The starting design, a 90-residue minibinder, sat with its first strand paired to a target strand and its first helix against a target helix. The target was a Thermoprotei protein containing a ribosomal protein L7Ae/L30e/S12e/Gadd45 domain.

Target sequence: MVRGMSWYVNYLANTLRRKYGVLGRVAARYVKAGFSVRVLKDVIVAQGKGMKYVITAAENPKEAVRLGSRVIEVAGKLGGVPVVALYGRARWGPIIGELRGIGVRVKLVRG

Starting design: EEEEEEEDFNGFAMSFVLEDEDDSRIRMTVRPSKSGKYNVTLQVFQGDESASMSAVLSQRGAAKLFDFVLSGKSFDRDAYFRFLRRLSRQ

Folding the sequences together gives this model.
Amino acid sequence: MVRGMSWYVNYLANTLRRKYGVLGRVAARYVKAGFSVRVLKDVIVAQGKGMKYVITAAENPKEAVRLGSRVIEVAGKLGGVPVVALYGRARWGPIIGELRGIGVRVKLVRG
Amino acid sequence: EEEEEEEDFNGFAMSFVLEDEDDSRIRMTVRPSKSGKYNVTLQVFQGDESASMSAVLSQRGAAKLFDFVLSGKSFDRDAYFRFLRRLSRQ
């Protein structure tokens, strides 16, 4: 964490968790890792360390592939790396390969 | 070291962008400043127009601005900039 910014980073992370549900909790992790974040309707954009990630969050396997396809489209428009965060304790194993097969980076987030 | 200038805070800035349904966006960028204060830039984008204002704020002032931005129901650029200017006097 950068000195002098720890208060702001924590304040922003806590606000994201409170206001934006699961997507906000995922965004808060990027903020704490030093990324700037942009909140859109169904994705976040995290930028920093020479990278631009476009992230959505799935809470169950049924929606994960659809969200993966959506985030690929959005990341293409924004010029970023598409990411699906798999949030929670669902059985993700069967879906991880499918997501990677369509070109999405997968991140497991237990919460 | 003197090669680590005070303005090297340009190497770290945290931005938060909130986008509304009508393609209006507010970007709040915060950088550390001297004496425990913060350089805050507020950018408002509405359609093809954009405008920005910067100020040096205390920690309390930055928090108030952040809460004000998140509590807004509309992206009224003049209201945001008037509020930022008021906070800069505290």

Binder S15 and V17 made backbone hydrogen bonds along target S36 to V39, and binder E19 formed a salt bridge with target R38. The binder's sheet and helix covered target M5, W7, Y8, Y11 and L12. All structures and binding outcomes here were computed, not measured. Each candidate was compared with its parent, the best design up to that point.

A62K gave a predicted loss. The binder's helix alanine had rested against target W7, and the lysine candidate could not be placed reliably. A long, charged side chain may not have fitted beside the ring.

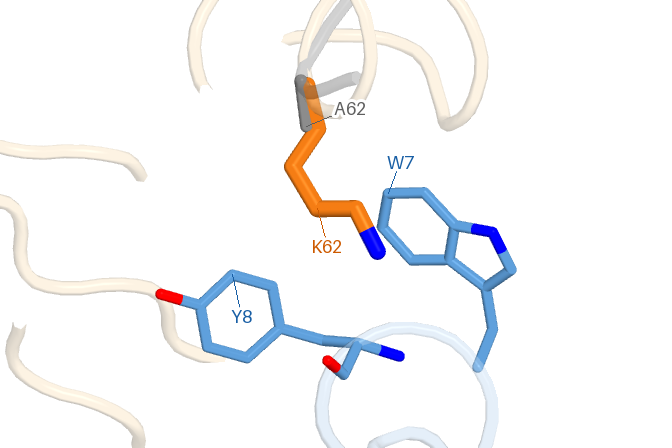
A62K laid onto the parent's pose near target W7 and Y8, with the old side chain gray, the new one orange and target residues blue. Each close-up shows one of several predicted models, with close polar atoms joined by dashes; some don't hold up in repeat predictions, and the text doesn't count them.

F16A also brought a predicted loss, with no dependable pose. From the first strand, the phenylalanine had reached target L12, L16 and V39, a hydrophobic patch that a methyl group probably could not cover.

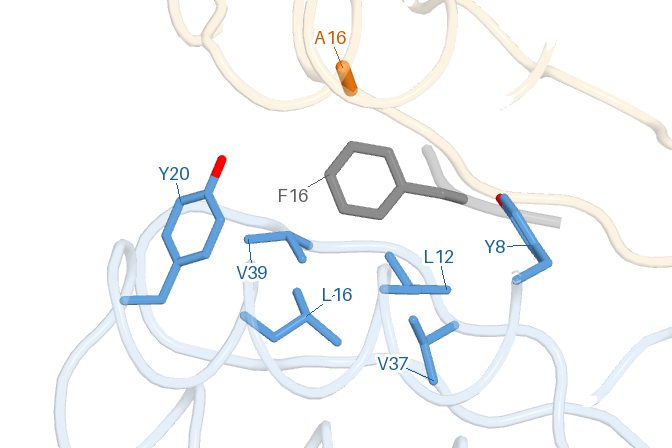
F16A overlaid on the parent's pose, with target L12, L16 and V39.

For V30M, the result was a predicted loss. This second-strand valine had touched target M5 and Y8. Methionine is also nonpolar but longer and may have crowded them, though the candidate's placement was too uncertain to tell.

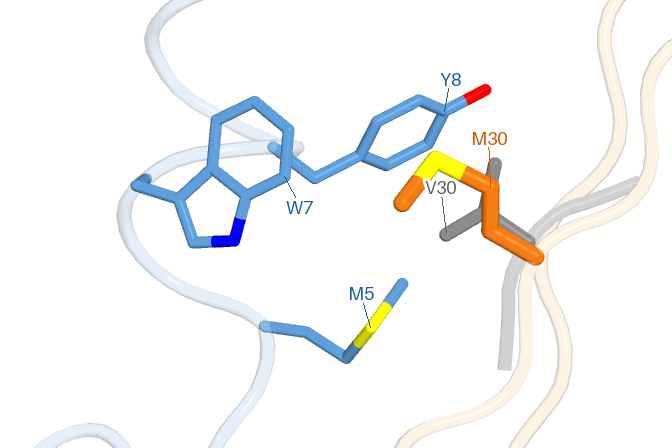
V30M beside target M5, W7 and Y8.

A62V produced a predicted loss and an unreliable pose. Since an uncharged replacement had now failed too, size seemed a likelier problem than charge next to target W7, although valine also suits helices less well than alanine.

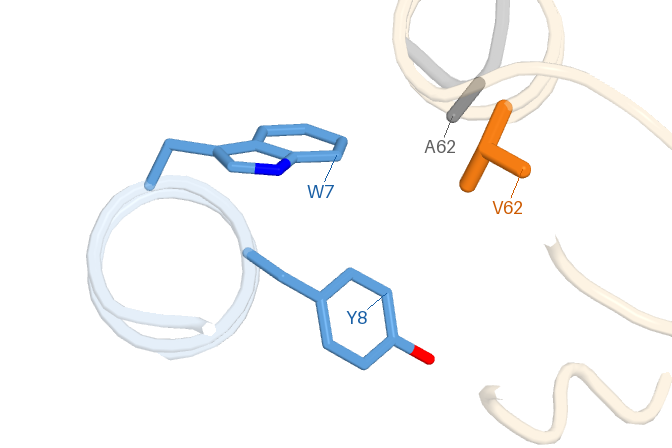
A62V near target W7 and Y8.

With F16R came a predicted loss, again without a trustworthy complex. Arginine restored bulk but would have brought charge to target L12, L16 and V39. Together with the alanine result, this suggested a need for both size and hydrophobicity.

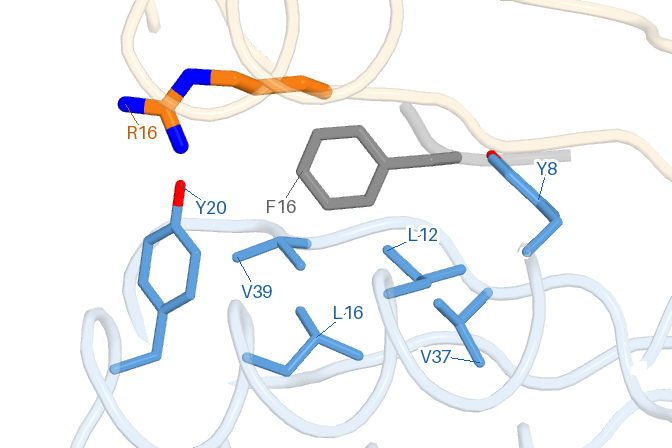
F16R laid onto the parent's pose, with target L12, L16 and V39.

L18Y registered a predicted loss. The first-strand leucine had only grazed target Y20 and V39, and the tyrosine candidate had no reliable placement. Such light contacts did not explain the result.

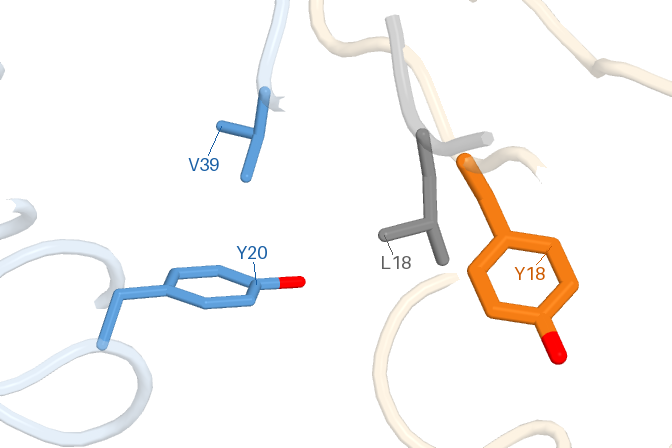
L18Y overlaid on the parent's pose near target Y20 and V39.

A63W led to a predicted loss and left the binding mode uncertain. The helix alanine had lain against target W7 and Y11, where there was probably no room for another large ring.

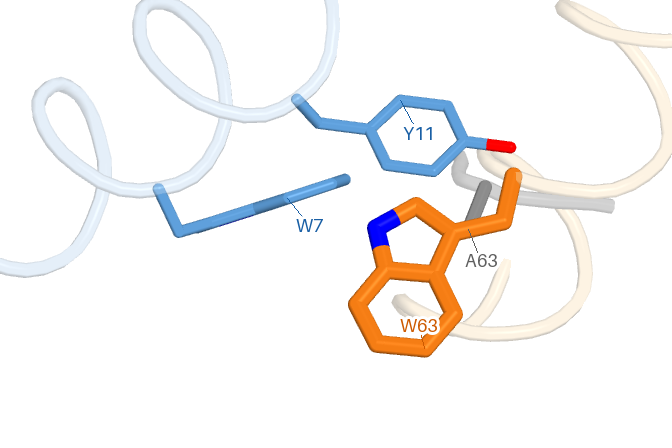
A63W next to target W7 and Y11.

M14Q yielded a large predicted gain. The first-strand methionine had contacted target M5, Y8, V31, G34 and F35. Glutamine instead touched target L12 and hydrogen-bonded to the backbone of target F35, so satisfying a backbone polar group may have outweighed the lost packing. Binder F16 picked up target V37, and binder M28 and Y38 reached target Y8. Meanwhile, binder A62 left target W7, and binder Y38 lost its hydrogen bond to target G4. This candidate became the parent.

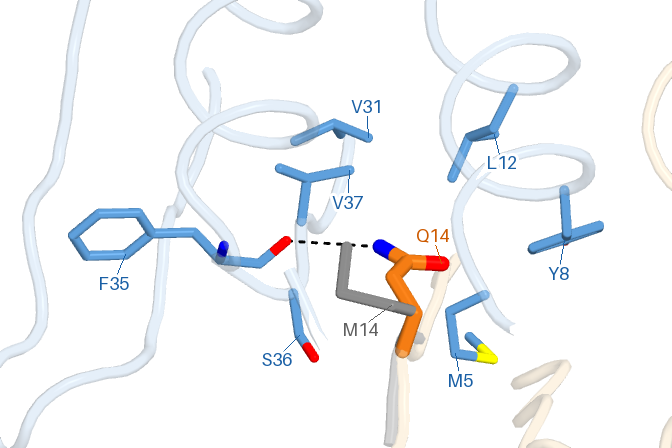
M14Q among target M5, Y8, L12, V31 and F35.

E19D+A63S came out as a predicted loss. Aspartate kept the salt bridge to target R38 and the contact with target L40, while serine retained target W7 but not Y11. Binder Q14, F16 and M28 also lost contact with target L12, V37 and Y8, respectively. Thinner hydrophobic packing may have been the cost, but neither mutation was tested alone.

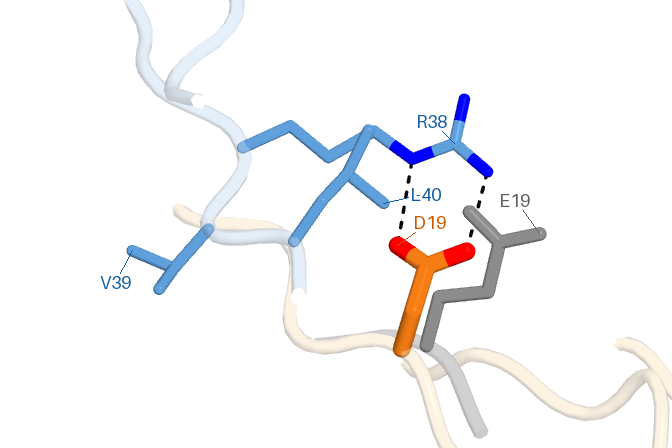
E19D with target R38, V39 and L40.

Q59R made a predicted gain and was carried forward. Both side chains lay against target W7 from the binder's helix, but arginine can add a cation–π interaction with an indole ring, a plausible advantage. Binder Y38 regained its hydrogen bond to the target G4 backbone, while binder F16 lost touch with target L12.

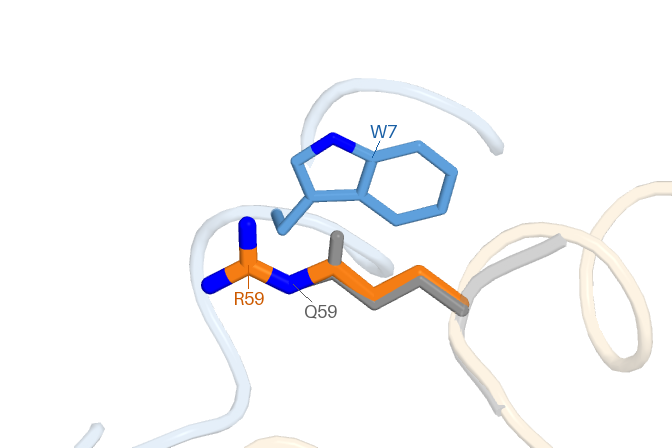
Q59R beside target W7.

The outcome of F16L+V17T was a predicted loss. Leucine touched only target L12, whereas phenylalanine had reached target L16, V37 and V39. Threonine preserved valine's backbone pairing and its contact with target R38. Reduced coverage at binder position 16 fitted the earlier results there, though the two mutations were not separated.

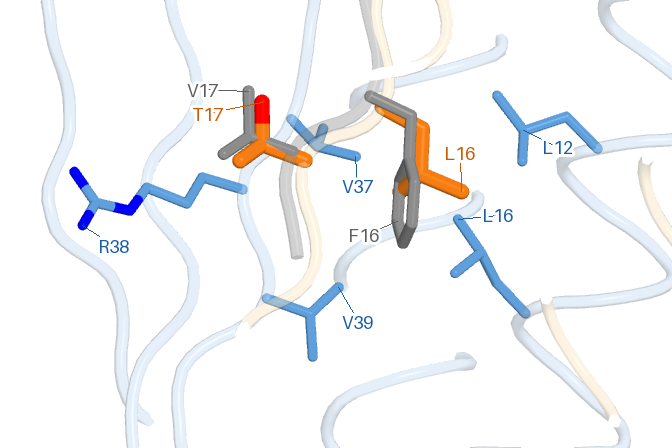
F16L+V17T with target L12, L16, V37, R38 and V39.

P32F+F66N delivered a predicted gain. On the second strand, phenylalanine extended proline's contact with target M5 to V2 and G4. On the helix, the old phenylalanine had covered target Y11, L12 and T15, whereas asparagine lay against target Y8 and Y11 and hydrogen-bonded to target Y8 and T15. Binder Q14 added target Y8 and V9, while binder F16 lost target L16 and V39. Wider packing, satisfied hydroxyls or both could have helped, and the pair passed into the parent together.

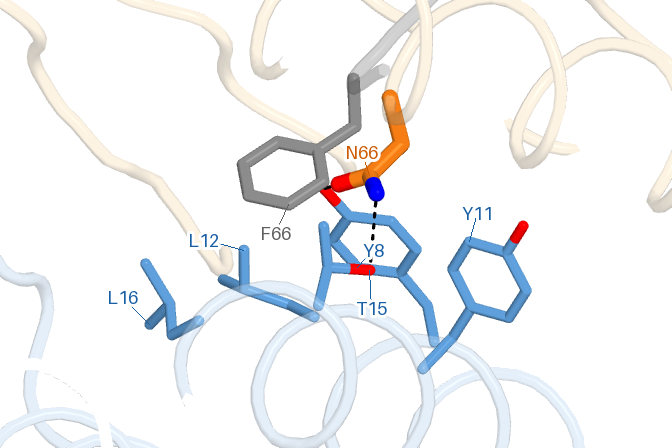
F66N among target Y8, Y11, L12 and T15.

S15P+Y38Q caused a large predicted loss, with no credible pose. Binder S15 had hydrogen-bonded to target S36 and V37, and proline lacks the backbone NH used in strand pairing. Binder Y38, on the third strand, had touched target G4 and W7 and hydrogen-bonded to the G4 backbone, which the shorter glutamine might not reach. Either mutation could have been responsible.

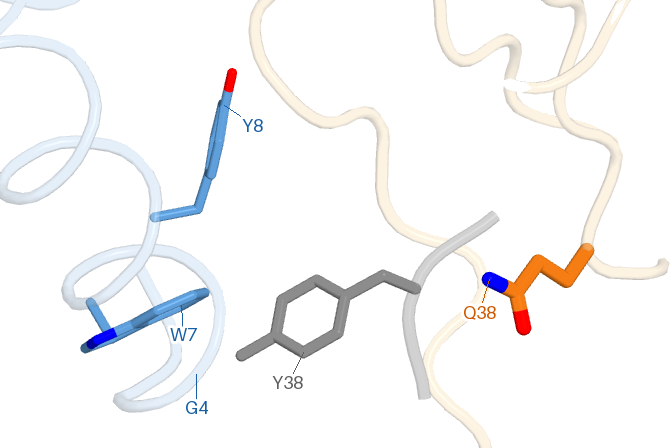
Y38Q laid onto the parent's pose near target G4, W7 and Y8.

F32Y left predicted binding essentially unchanged, and the parent was kept. Tyrosine held target G4 and M5 but not V2, suggesting that either ring served and the hydroxyl added little.

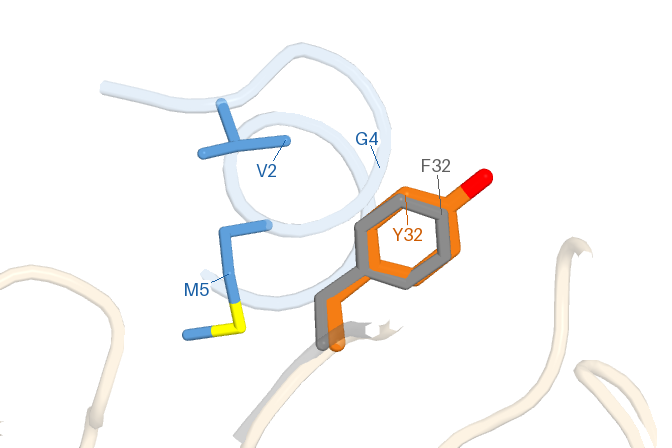
F32Y with target V2, G4 and M5.

F12G was likewise neutral in the prediction and was not adopted. The loop phenylalanine had contacted target M1 and M5, while glycine merely brushed M5. This peripheral packing apparently contributed little.

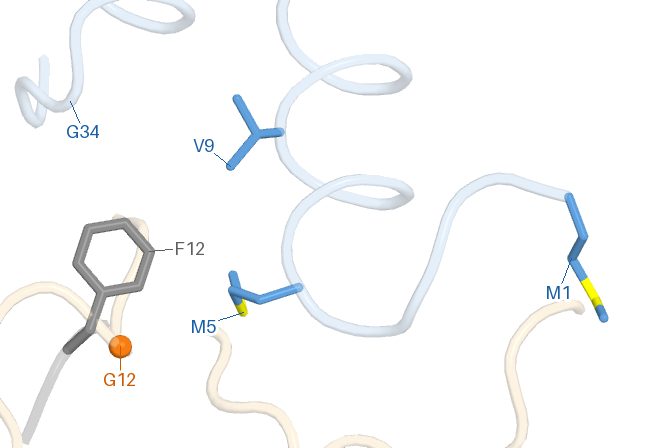
F12G near target M1 and M5.

V17W resulted in a predicted loss. Tryptophan kept the backbone bonds to target V37 and V39 and the contact with target R38, but binder S15 lost its hydrogen bonds to target S36, and binder L18 lost target Y20. The bulky ring may have displaced its strand neighbours.

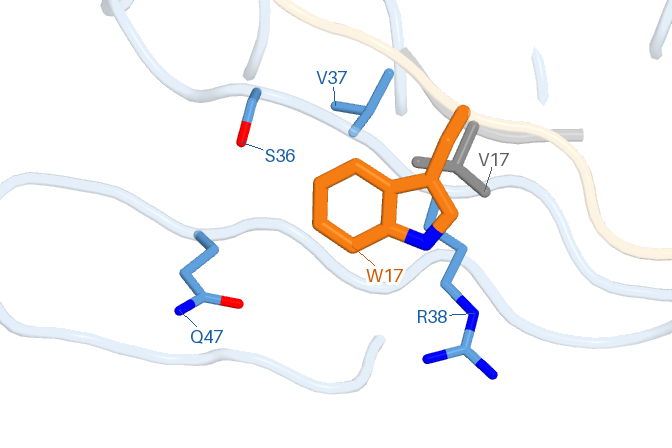
V17W beside target S36, V37 and R38.

The best design carried M14Q+P32F+Q59R+F66N, a large predicted gain over the start, and its interface was modelled with confidence.

Final design: EEEEEEEDFNGFAQSFVLEDEDDSRIRMTVRFSKSGKYNVTLQVFQGDESASMSAVLSRRGAAKLNDFVLSGKSFDRDAYFRFLRRLSRQ

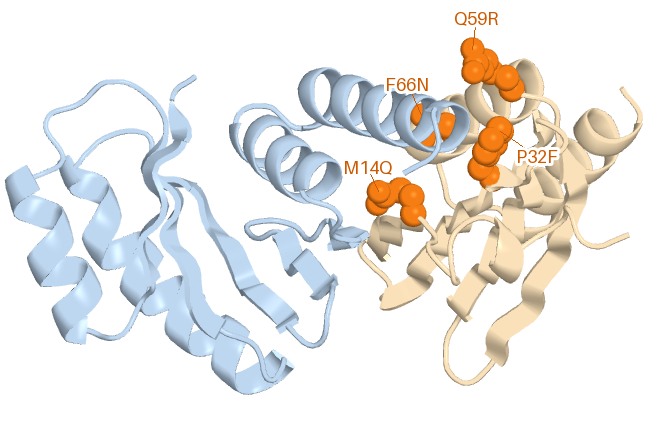
The final complex, with the target pale blue, the binder pale orange and the mutated side chains as orange spheres.

Overall, the predictions favored a binder that paired with the target strand through positions 15 and 17, with serine and valine there, and kept E19 beside target R38. The clearest single gain came from glutamine at binder position 14, hydrogen-bonding to the target F35 backbone. Binder position 16 did best with phenylalanine facing the hydrophobic patch around target L12.

Along the target helix, they favored binder R59 and Y38 against target W7, compact V30 beside target Y8, and alanines at binder positions 62 and 63. An aromatic at binder position 32 and asparagine at 66 were supported as a pair, while the ring at 12 was dispensable. The predictions argued against added bulk at binder positions 17, 18, 30, 62 and 63, a small or charged residue at 16 and, less certainly, proline in the pairing strand.